# Reading a minibinder's interface with 3-demethoxyubiquinol 3-hydroxylase

A tyrosine at the very end of the target chain marks one edge of this binding site, offering both an aromatic ring to lean against and polar atoms for hydrogen bonds. The target is 3-demethoxyubiquinol 3-hydroxylase from Alphaproteobacteria, and the binder is a 66-residue helical minibinder. All structures described here are computed, and every gain, loss or lack of change is likewise an estimate that has not been measured.

Target sequence: MAVKKKLKKLKPQDKKLIEEIIRVDHAGEHGATQIYRGQLAIFNENTEFGKEIKEMAEQEEIHKSTFDELIVKEDVKPTIMFPIWNIAGYALGVGTALLGKKAAMACTVAVEEVIGQHYEEQAEELKKRKINPQLLKTVKKFREDELEHHDTGVEHQAEMTTGYVLLSKTIKQLCYTAIKISKKY

Starting binder: NPEKEALEELLKFFIDVAKYLYREAKRYEKSGDKEQAMLTKRVHALAIFLAKLAQIVIFTVEYAEQ

The predicted pose of the binder on its target:
């Protein structure tokens, strides 16, 4: 059954919304994958802590693949910033991991809070406009996964890191700005 | 352009943070606190990287708007 037919018949503003969601989420999931890759460059993946990071990274790969497919299926132009966001993600992962486990998990918690809030906003808008129910289902499922990652980071004492408030606010501001830019470019 | 303005504010923030951390790292070195000096240098390096990243993003946005 061709769910794709709804996109071709959408109002211009609804089509723009769907394109923005897919473009932003595609970049965000790739960026999240890079953060975990950066953390695993520092932490030994064979430890209990490293295995938990690896599990989160593997789940992000599933999210990433889903949006890779949606980019193609919905003919969405990826953000021009895509390689820049991937480098930024990797650098944040390495950089916070070099500050210790708590700082790395503070990075994860901050990113997951922004992503989770953004997924919720996307779901609300898709529901309000009554468009693309398959994308709505996807966004709601992936939000649940991000909340689980957030909880893992909290369990590893993310909030106990030195300078948590400043680190968290800085990472969140980076994410908010990246989202805004990825919607337009 | 509010996106570009946000980027310029981030650039200023990272530059200011880097300047502060450079001074802090030197202070820790003088006091002999090697562990804090090392950690401060790591945060300084990250701040420098993020400043350079912000500059590249600003340039890319400007190019895209031509």
């Amino acid at each position: 059954m061709a769910v794709k037919k709804k996109l071709k018949k959408l109002k211009p503003q609804d089509k723009k919304l769907i394109e923005e969601i897919i473009r932003v989420d595609h970049a965000g999931e790739h960026g999240a994958t890079q953060i975990y890759r950066g953390q695993l460059a520092i932490f030994n993946e064979n430890t209990e802590f490293g295995k938990e990071i690896k599990e989160m990274a593997e789940q992000e790969e599933i999210h990433k693949s889903t949006f890779d497919e949606l980019i193609v299926k919905e003919d969405v132009k990826p953000t021009i910033m895509f390689p820049i966001w991937n480098i930024a993600g990797y650098a944040l992962g390495v950089g916070t991991a070099l500050l210790g486990k708590k700082a790395a998990m503070a990075c994860t918690v901050a990113v997951e809070e922004v992503i989770g809030q953004h997924y919720e906003e996307q779901a609300e808008e898709l529901k309000k406009r009554k468009i693309n129910p398959q994308l709505l289902k996807t966004v709601k499922k992936f939000r649940e996964d991000e909340l689980e990652h957030h909880d893992t980071g909290v369990e590893h004492q993310a909030e106990m890191t030195t300078g948590y408030v400043l680190l968290s606010k800085t990472i969140k501001q980076l994410c908010y700005t990246a989202i805004k830019i990825s919607k337009k470019y | 352009n509010p996106e570009k303005e946000a980027l310029e504010e981030l650039l200023k923030f990272f530059i200011d943070v880097a300047k502060y951390l450079y001074r802090e790292a030197k202070r820790y070195e003088k006091s002999g606190d090697k562990e804090q000096a090392m950690l401060t240098k790591r945060v300084h390096a990250l701040a420098i990287f993020l400043a350079k990243l912000a500059q590249i993003v600003i340039f890319t946005v400007e190019y895209a708007e031509q």

The tyrosine is target Y185, which meets binder N1, V61, A64 and E65 in the starting model. The rest of the site is mostly helical and largely nonpolar. Binder helix 1 lies along the target from T170 to K184, while helix 2 follows the stretch from I80 to L99. Each variant is made from the best design so far, called the reference, and compared with it. The starting binder is the first reference.

Variant 1. R42→S, in binder helix 2, is predicted to diminish binding. In the reference, the arginine rests against target L98 and forms a hydrogen bond to its backbone. Serine can also donate a hydrogen bond, but it is probably too short to reach the same partner. The variant cannot be placed reliably on the target, so this explanation rests on the old contacts alone, and R42 stays.

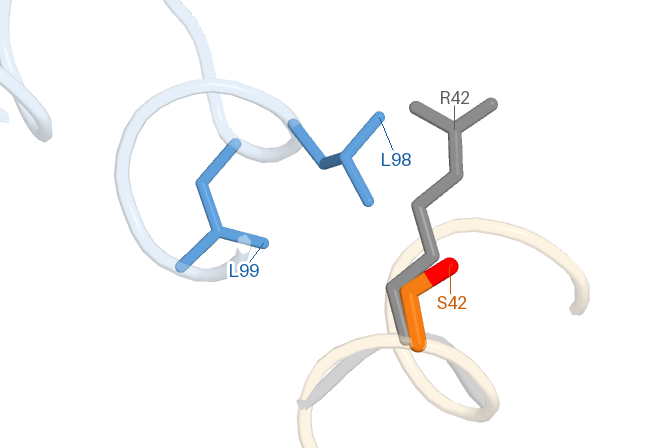
R42→S overlaid on the reference pose near target L98 and L99, with the old side chain in gray, the new one in orange and target residues in blue. Throughout, dashed lines are the polar contacts of just the one model drawn; the text counts only contacts that most of the models share.

Variant 2. V57→I and V61→S, both in helix 2, together underperform in silico. Binder V57 normally nestles among target M81, I84 and W85, and V61 leans on target Y185. Isoleucine may crowd the first patch, while serine offers less nonpolar surface to the tyrosine. No dependable bound structure emerges, and neither substitution can be blamed separately. Both valines are kept.

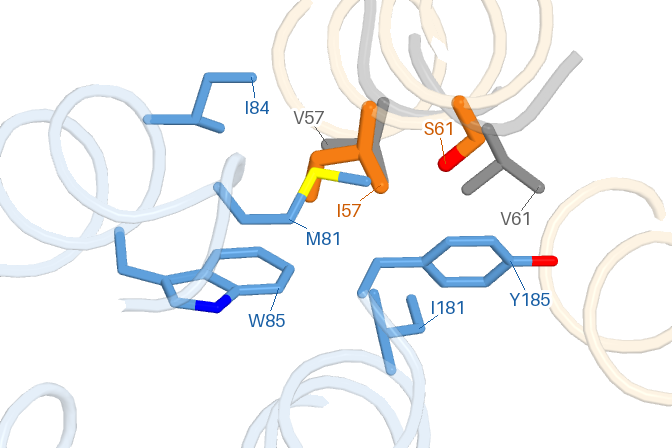
V57→I and V61→S laid onto the reference pose, with target M81, I84, W85, I181 and Y185.

Variant 3. Pairing E3→Y with V57→I is predicted to diminish binding. Binder E3, at the start of helix 1, lies against target K180, I181 and K184 and forms a salt bridge with K184. Tyrosine lacks the negative charge needed for that bridge. The variant's position on the target is uncertain, and the isoleucine it shares with variant 2 could equally be responsible. The reference is unchanged.

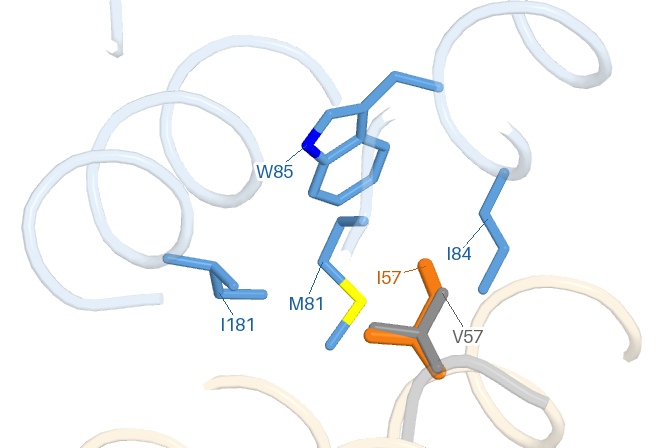
V57→I among target M81, I84, W85 and I181.

Variant 4. With F49→Y and L53→V, the binder underperforms in silico. These positions lie a turn apart on helix 2, where F49 covers target I87 and A91 and L53 covers I84 and A88. Alanines leave low spots on a helix that large nonpolar side chains can fill. Valine may fall short there, and tyrosine brings a hydroxyl to a greasy surface, although the modelled complex is too uncertain to confirm either idea. Neither substitution is kept.

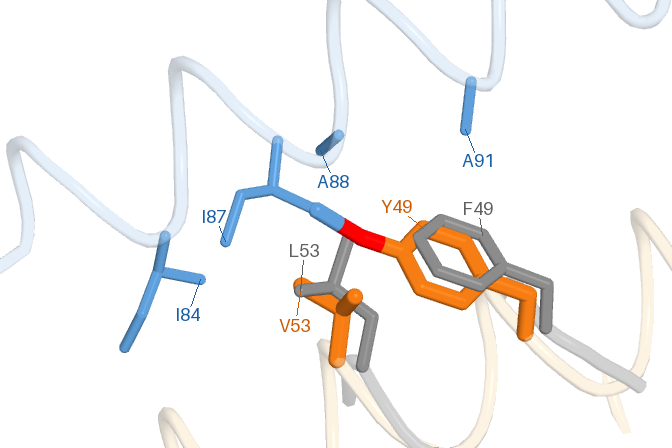
F49→Y and L53→V beside target I84, I87, A88 and A91.

Variant 5. R42→M alone is predicted to diminish binding. Methionine preserves much of arginine's length and flexibility, so it could in principle still touch target L98, but its side chain cannot donate a hydrogen bond to the backbone there. This suggests that reach alone is insufficient, though there is no trustworthy placement to inspect. The arginine remains.

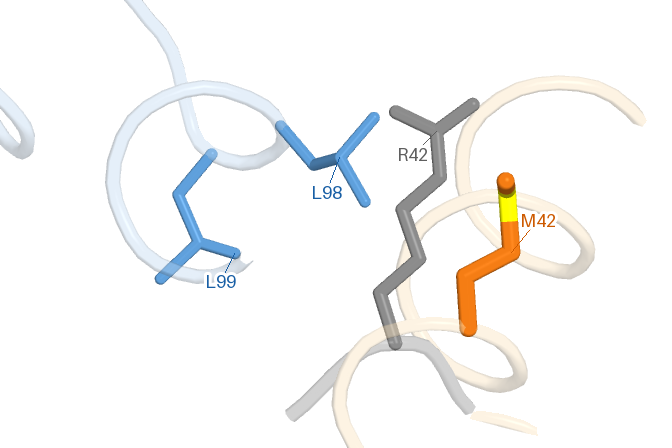
R42→M next to target L98 and L99.

Variant 6. The combination of L7→V and V57→F underperforms in silico. Binder L7 reaches from helix 1 to target T177 and I181, and valine shortens that reach. At position 57, a bulky ring replaces the compact side chain that sits against target M81, I84 and W85. A gap at one site or crowding at the other is plausible, but the binding arrangement is unresolved. Both substitutions are dropped.

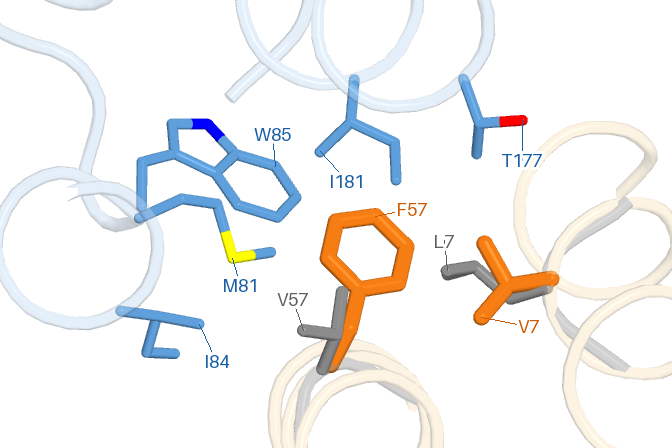
L7→V and V57→F superimposed on the reference pose, with target M81, I84, W85, T177 and I181.

Variant 7. R42→L is predicted to diminish binding. Leucine might seem a natural partner for target L98, yet the variant finds no well-defined position on the target. Serine, methionine and leucine have now each fared worse as single substitutions. The likeliest reading is that this position benefits from a long side chain ending in a hydrogen-bond donor, and the reference keeps R42.

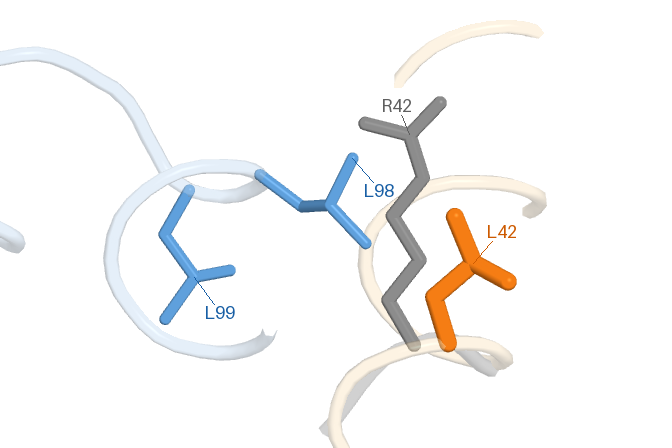
R42→L alongside target L98 and L99.

Variant 8. Made together, E3→D and R42→K underperform in silico. Both conserve charge while altering geometry. Aspartate has less reach toward target K184, and lysine offers the backbone of target L98 a single amino group in place of arginine's broad guanidinium. Either difference could matter, and without a reliable model of the complex the cause stays open. Neither is carried forward.

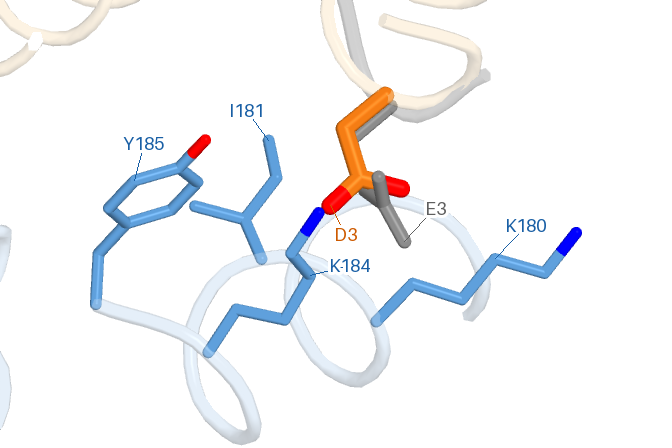
E3→D laid over the reference pose near target K180, I181, K184 and Y185.

Variant 9. E3→D combined with T60→I is predicted to diminish binding. Binder T60, late in helix 2, touches target I80 and M81, which look like suitable neighbours for isoleucine. The extra bulk may fit poorly, or the shorter acid facing target K184 may cancel any benefit. The new contacts cannot be established, and the reference stands.

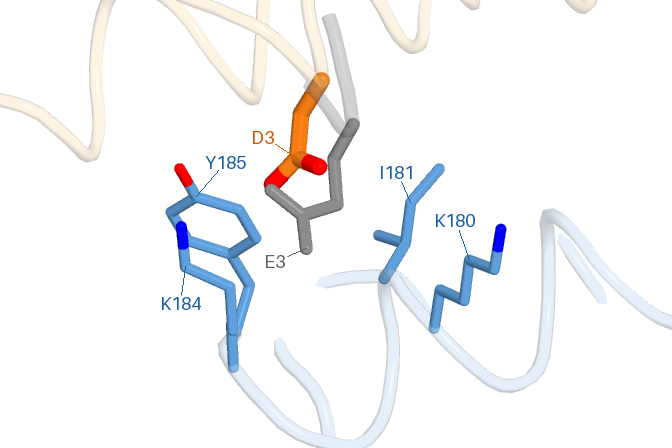
E3→D placed on the reference pose, with target K180, I181, K184 and Y185 drawn.

Variant 10. On its own, F49→Y underperforms in silico. The only difference is a hydroxyl on the ring that meets target I87 and A91, and neither of those side chains can form a hydrogen bond with it. The cost of taking that group out of water is a reasonable explanation, although the variant's placement is uncertain. This substitution could account for variant 4, which leaves the effect of L53→V unknown. F49 is retained.

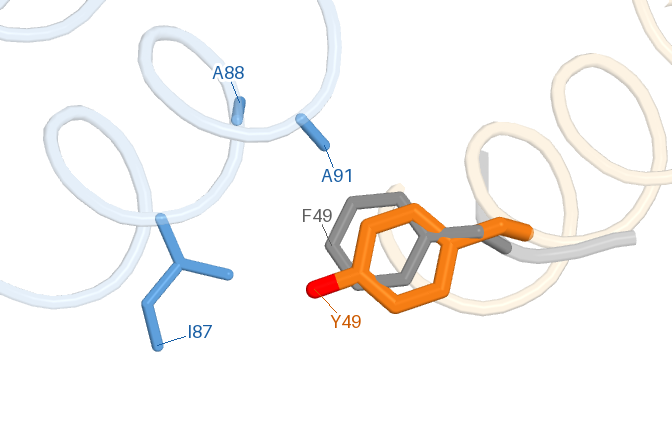
F49→Y beside target I87, A88 and A91.

Variant 11. L7→P with R42→G is predicted to diminish binding. The pair removes the leucine that meets target T177 and I181 and the arginine that bonds to target L98. Both replacements also tend to destabilize helices, since proline lacks a backbone amide hydrogen and glycine is unusually flexible. Lost contacts and weaker helices may both contribute. No clear bound arrangement is found, and the pair is discarded.

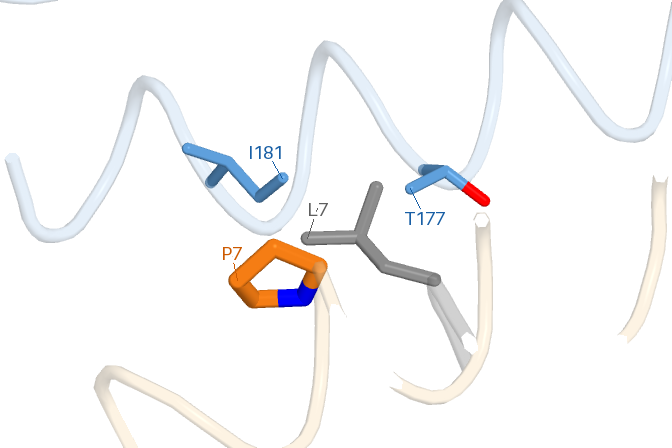
L7→P near target T177 and I181.

Variant 12. A47→V, in helix 2, is predicted to boost binding greatly. The alanine has no consistent contact with the target, and even the valine only grazes target T170. The other gains appear on helix 1, where binder A6 now meets target K180, L10 meets Q173 and V17 meets L166. The valine's own contact seems too slight to explain so large an effect. It may instead fill space beside helix 1 and help that helix settle against the target. This variant becomes the reference.

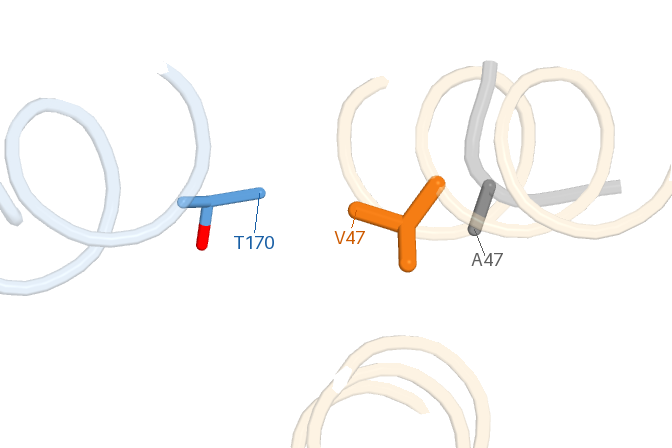
A47→V with target T170.

Variant 13. The design carrying E9→R and E65→D outperforms the new reference in silico. Position 9, in helix 1, makes no lasting target contact with either side chain. At the end of helix 2, D65 touches target Y185 and hydrogen-bonds to it, just as E65 does. The contacts therefore do not explain the gain, and neither substitution can be credited alone. Both join V47 in the reference.

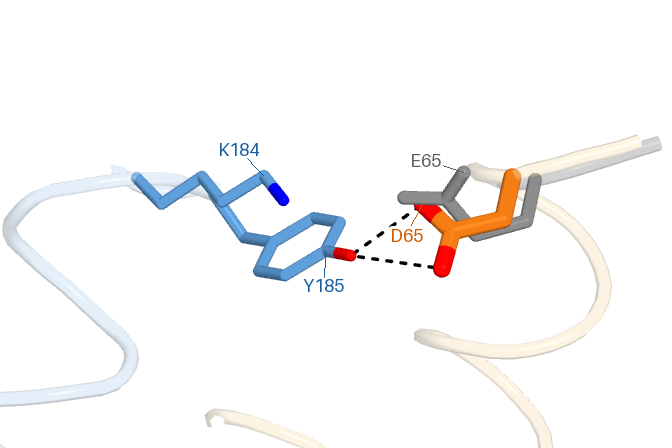
E65→D near target K184 and Y185.

Variant 14. E3→D together with F14→Y is predicted to diminish binding sharply. In the current reference, binder E3 lies against target I181, K184 and Y185. Aspartate keeps the salt bridge to K184 but loses the close packing against that lysine. In helix 1, F14 touches target T170 and L174, whereas tyrosine hydrogen-bonds to their backbone and stays packed against T170 only. Binder N1 also loses its hydrogen bond to target Y185, L10 leaves target L174, and L46 leaves target A91. The new hydrogen bonds apparently fail to compensate for a looser fit, and neither substitution is adopted.

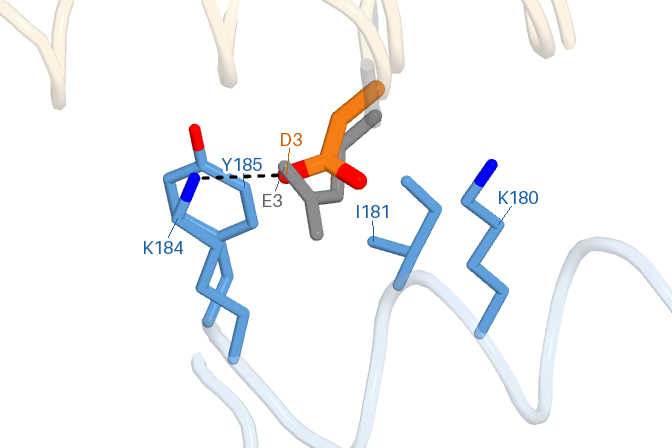
E3→D among target K180, I181, K184 and Y185.

Variant 15. With E3→I and V57→L, the binder underperforms by a wide margin in silico. Isoleucine cannot form the salt bridge to target K184, and leucine presents a longer, differently branched shape to target M81, I84 and W85. Either could disturb this end of the interface, and the complex can no longer be modelled with confidence. The reference keeps E3 and V57.

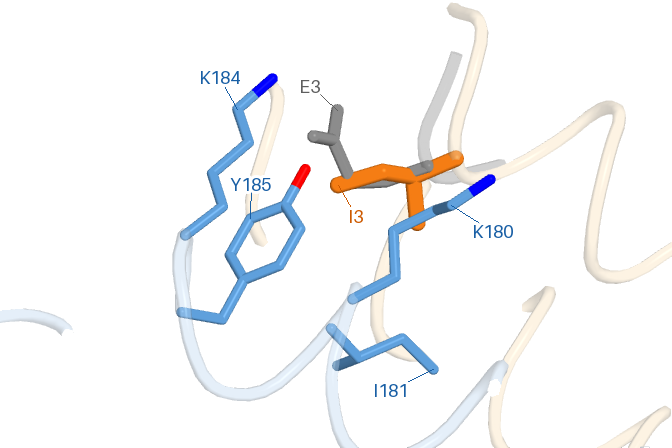
E3→I beside target K180, I181, K184 and Y185.

Variant 16. F14→Q together with V43→F is predicted to boost binding. Glutamine gives up the contacts of binder F14 with target T170 and L174 and makes no stable ones of its own. In helix 2, V43 touches only target L99, whereas phenylalanine spans L99, L166 and L167, linking the two stretches of the site. Binder R42 regains its packing against target L98 and L50 picks up target A88, although L46 leaves target L92. Broader coverage of the leucine cluster plausibly outweighs the losses, but neither substitution is tested alone. Both enter the reference.

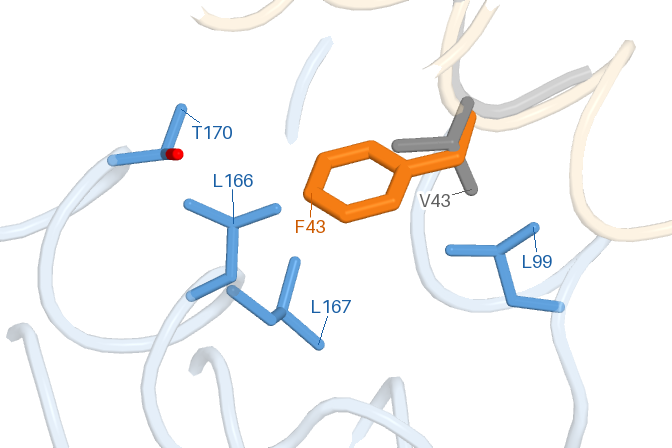
V43→F with target L99, L166, L167 and T170.

Variant 17. The pair L46→V and V61→F underperforms heavily in silico. Binder L46 lies over target A91 and G95, a shallow stretch with little side-chain bulk, and the shorter valine reaches only G95. Phenylalanine at position 61 meets target Y185 as valine does, gaining no new partner. Binder L50 adds target L92, but L7 loses target T177, and both L53 and I56 lose target I84. Shrinking one part of helix 2 while enlarging another may shift how the binder sits. The reference is unchanged.

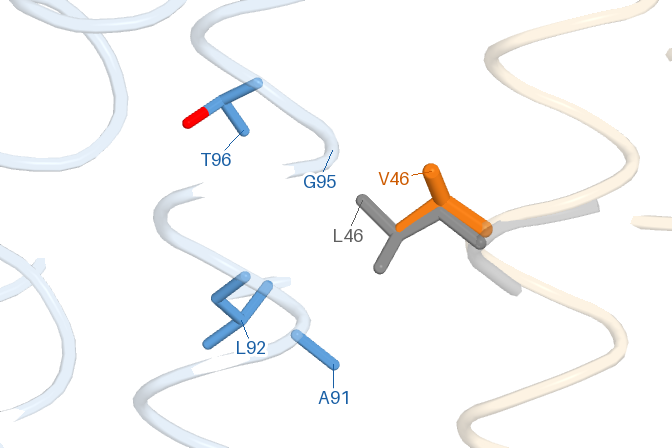
L46→V near target A91, L92, G95 and T96.

Variant 18. V57→Y is predicted to diminish binding severely. Tyrosine still touches target M81 and I84 but loses valine's contact with W85. Farther away, binder L46 parts from target A91, and D65 no longer rests against target Y185. A large ring with a polar tip probably fits this spot poorly and displaces the helix. Limited room would also agree with the isoleucine, phenylalanine and leucine variants, although each of those carries a second substitution. V57 stays.

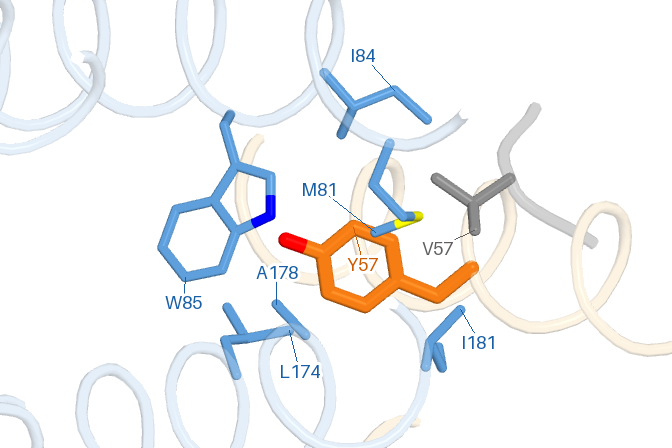
V57→Y among target M81, I84, W85, L174, A178 and I181.

The best design overall is variant 16, which carries E9→R, F14→Q, V43→F, A47→V and E65→D. It far outperforms the starting binder in silico, and its interface is modelled with confidence.

Final binder: NPEKEALERLLKFQIDVAKYLYREAKRYEKSGDKEQAMLTKRFHALVIFLAKLAQIVIFTVEYADQ

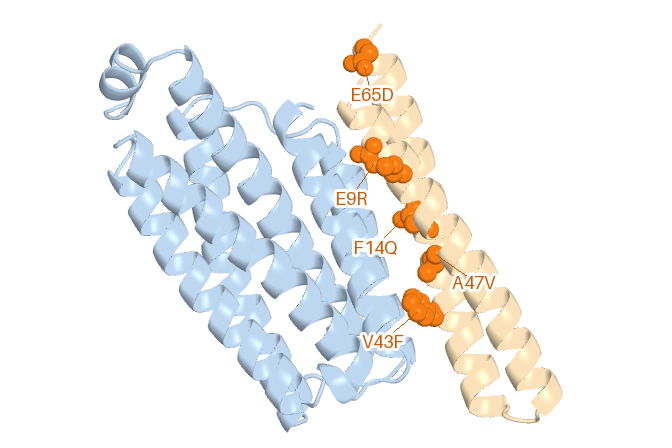
The final complex, with the target in pale blue, the binder in pale orange and the side chains that differ from the start as orange spheres.

For this target, the predictions favor a continuous nonpolar face on helix 2, with side chains sized to the surface opposite. Binder L46, F49, L50 and L53 cover the low ground around target A88, A91 and G95, while compact V57 suits the bulkier M81, I84 and W85. At position 43, a phenylalanine that reaches target L99, L166 and L167 is favored in company with Q14. Valine at position 47 has the clearest individual support, despite hardly meeting the target. Helix 1 completes the face, with L7, L10, F13, V17 and Y20 lying along the target between L166 and I181.

At the edges, the predictions favor polar groups with suitable reach: arginine at binder position 42 for the backbone of target L98, glutamate at position 3 for target K184, and N1 and an acidic residue 65 for target Y185. They argue against replacing R42 with a short or nonpolar residue, adding a hydroxyl to F49, or enlarging V57. On the less direct evidence of paired substitutions, they also discourage changing E3, shortening L7 or L46, and putting proline or glycine into the contacting helices.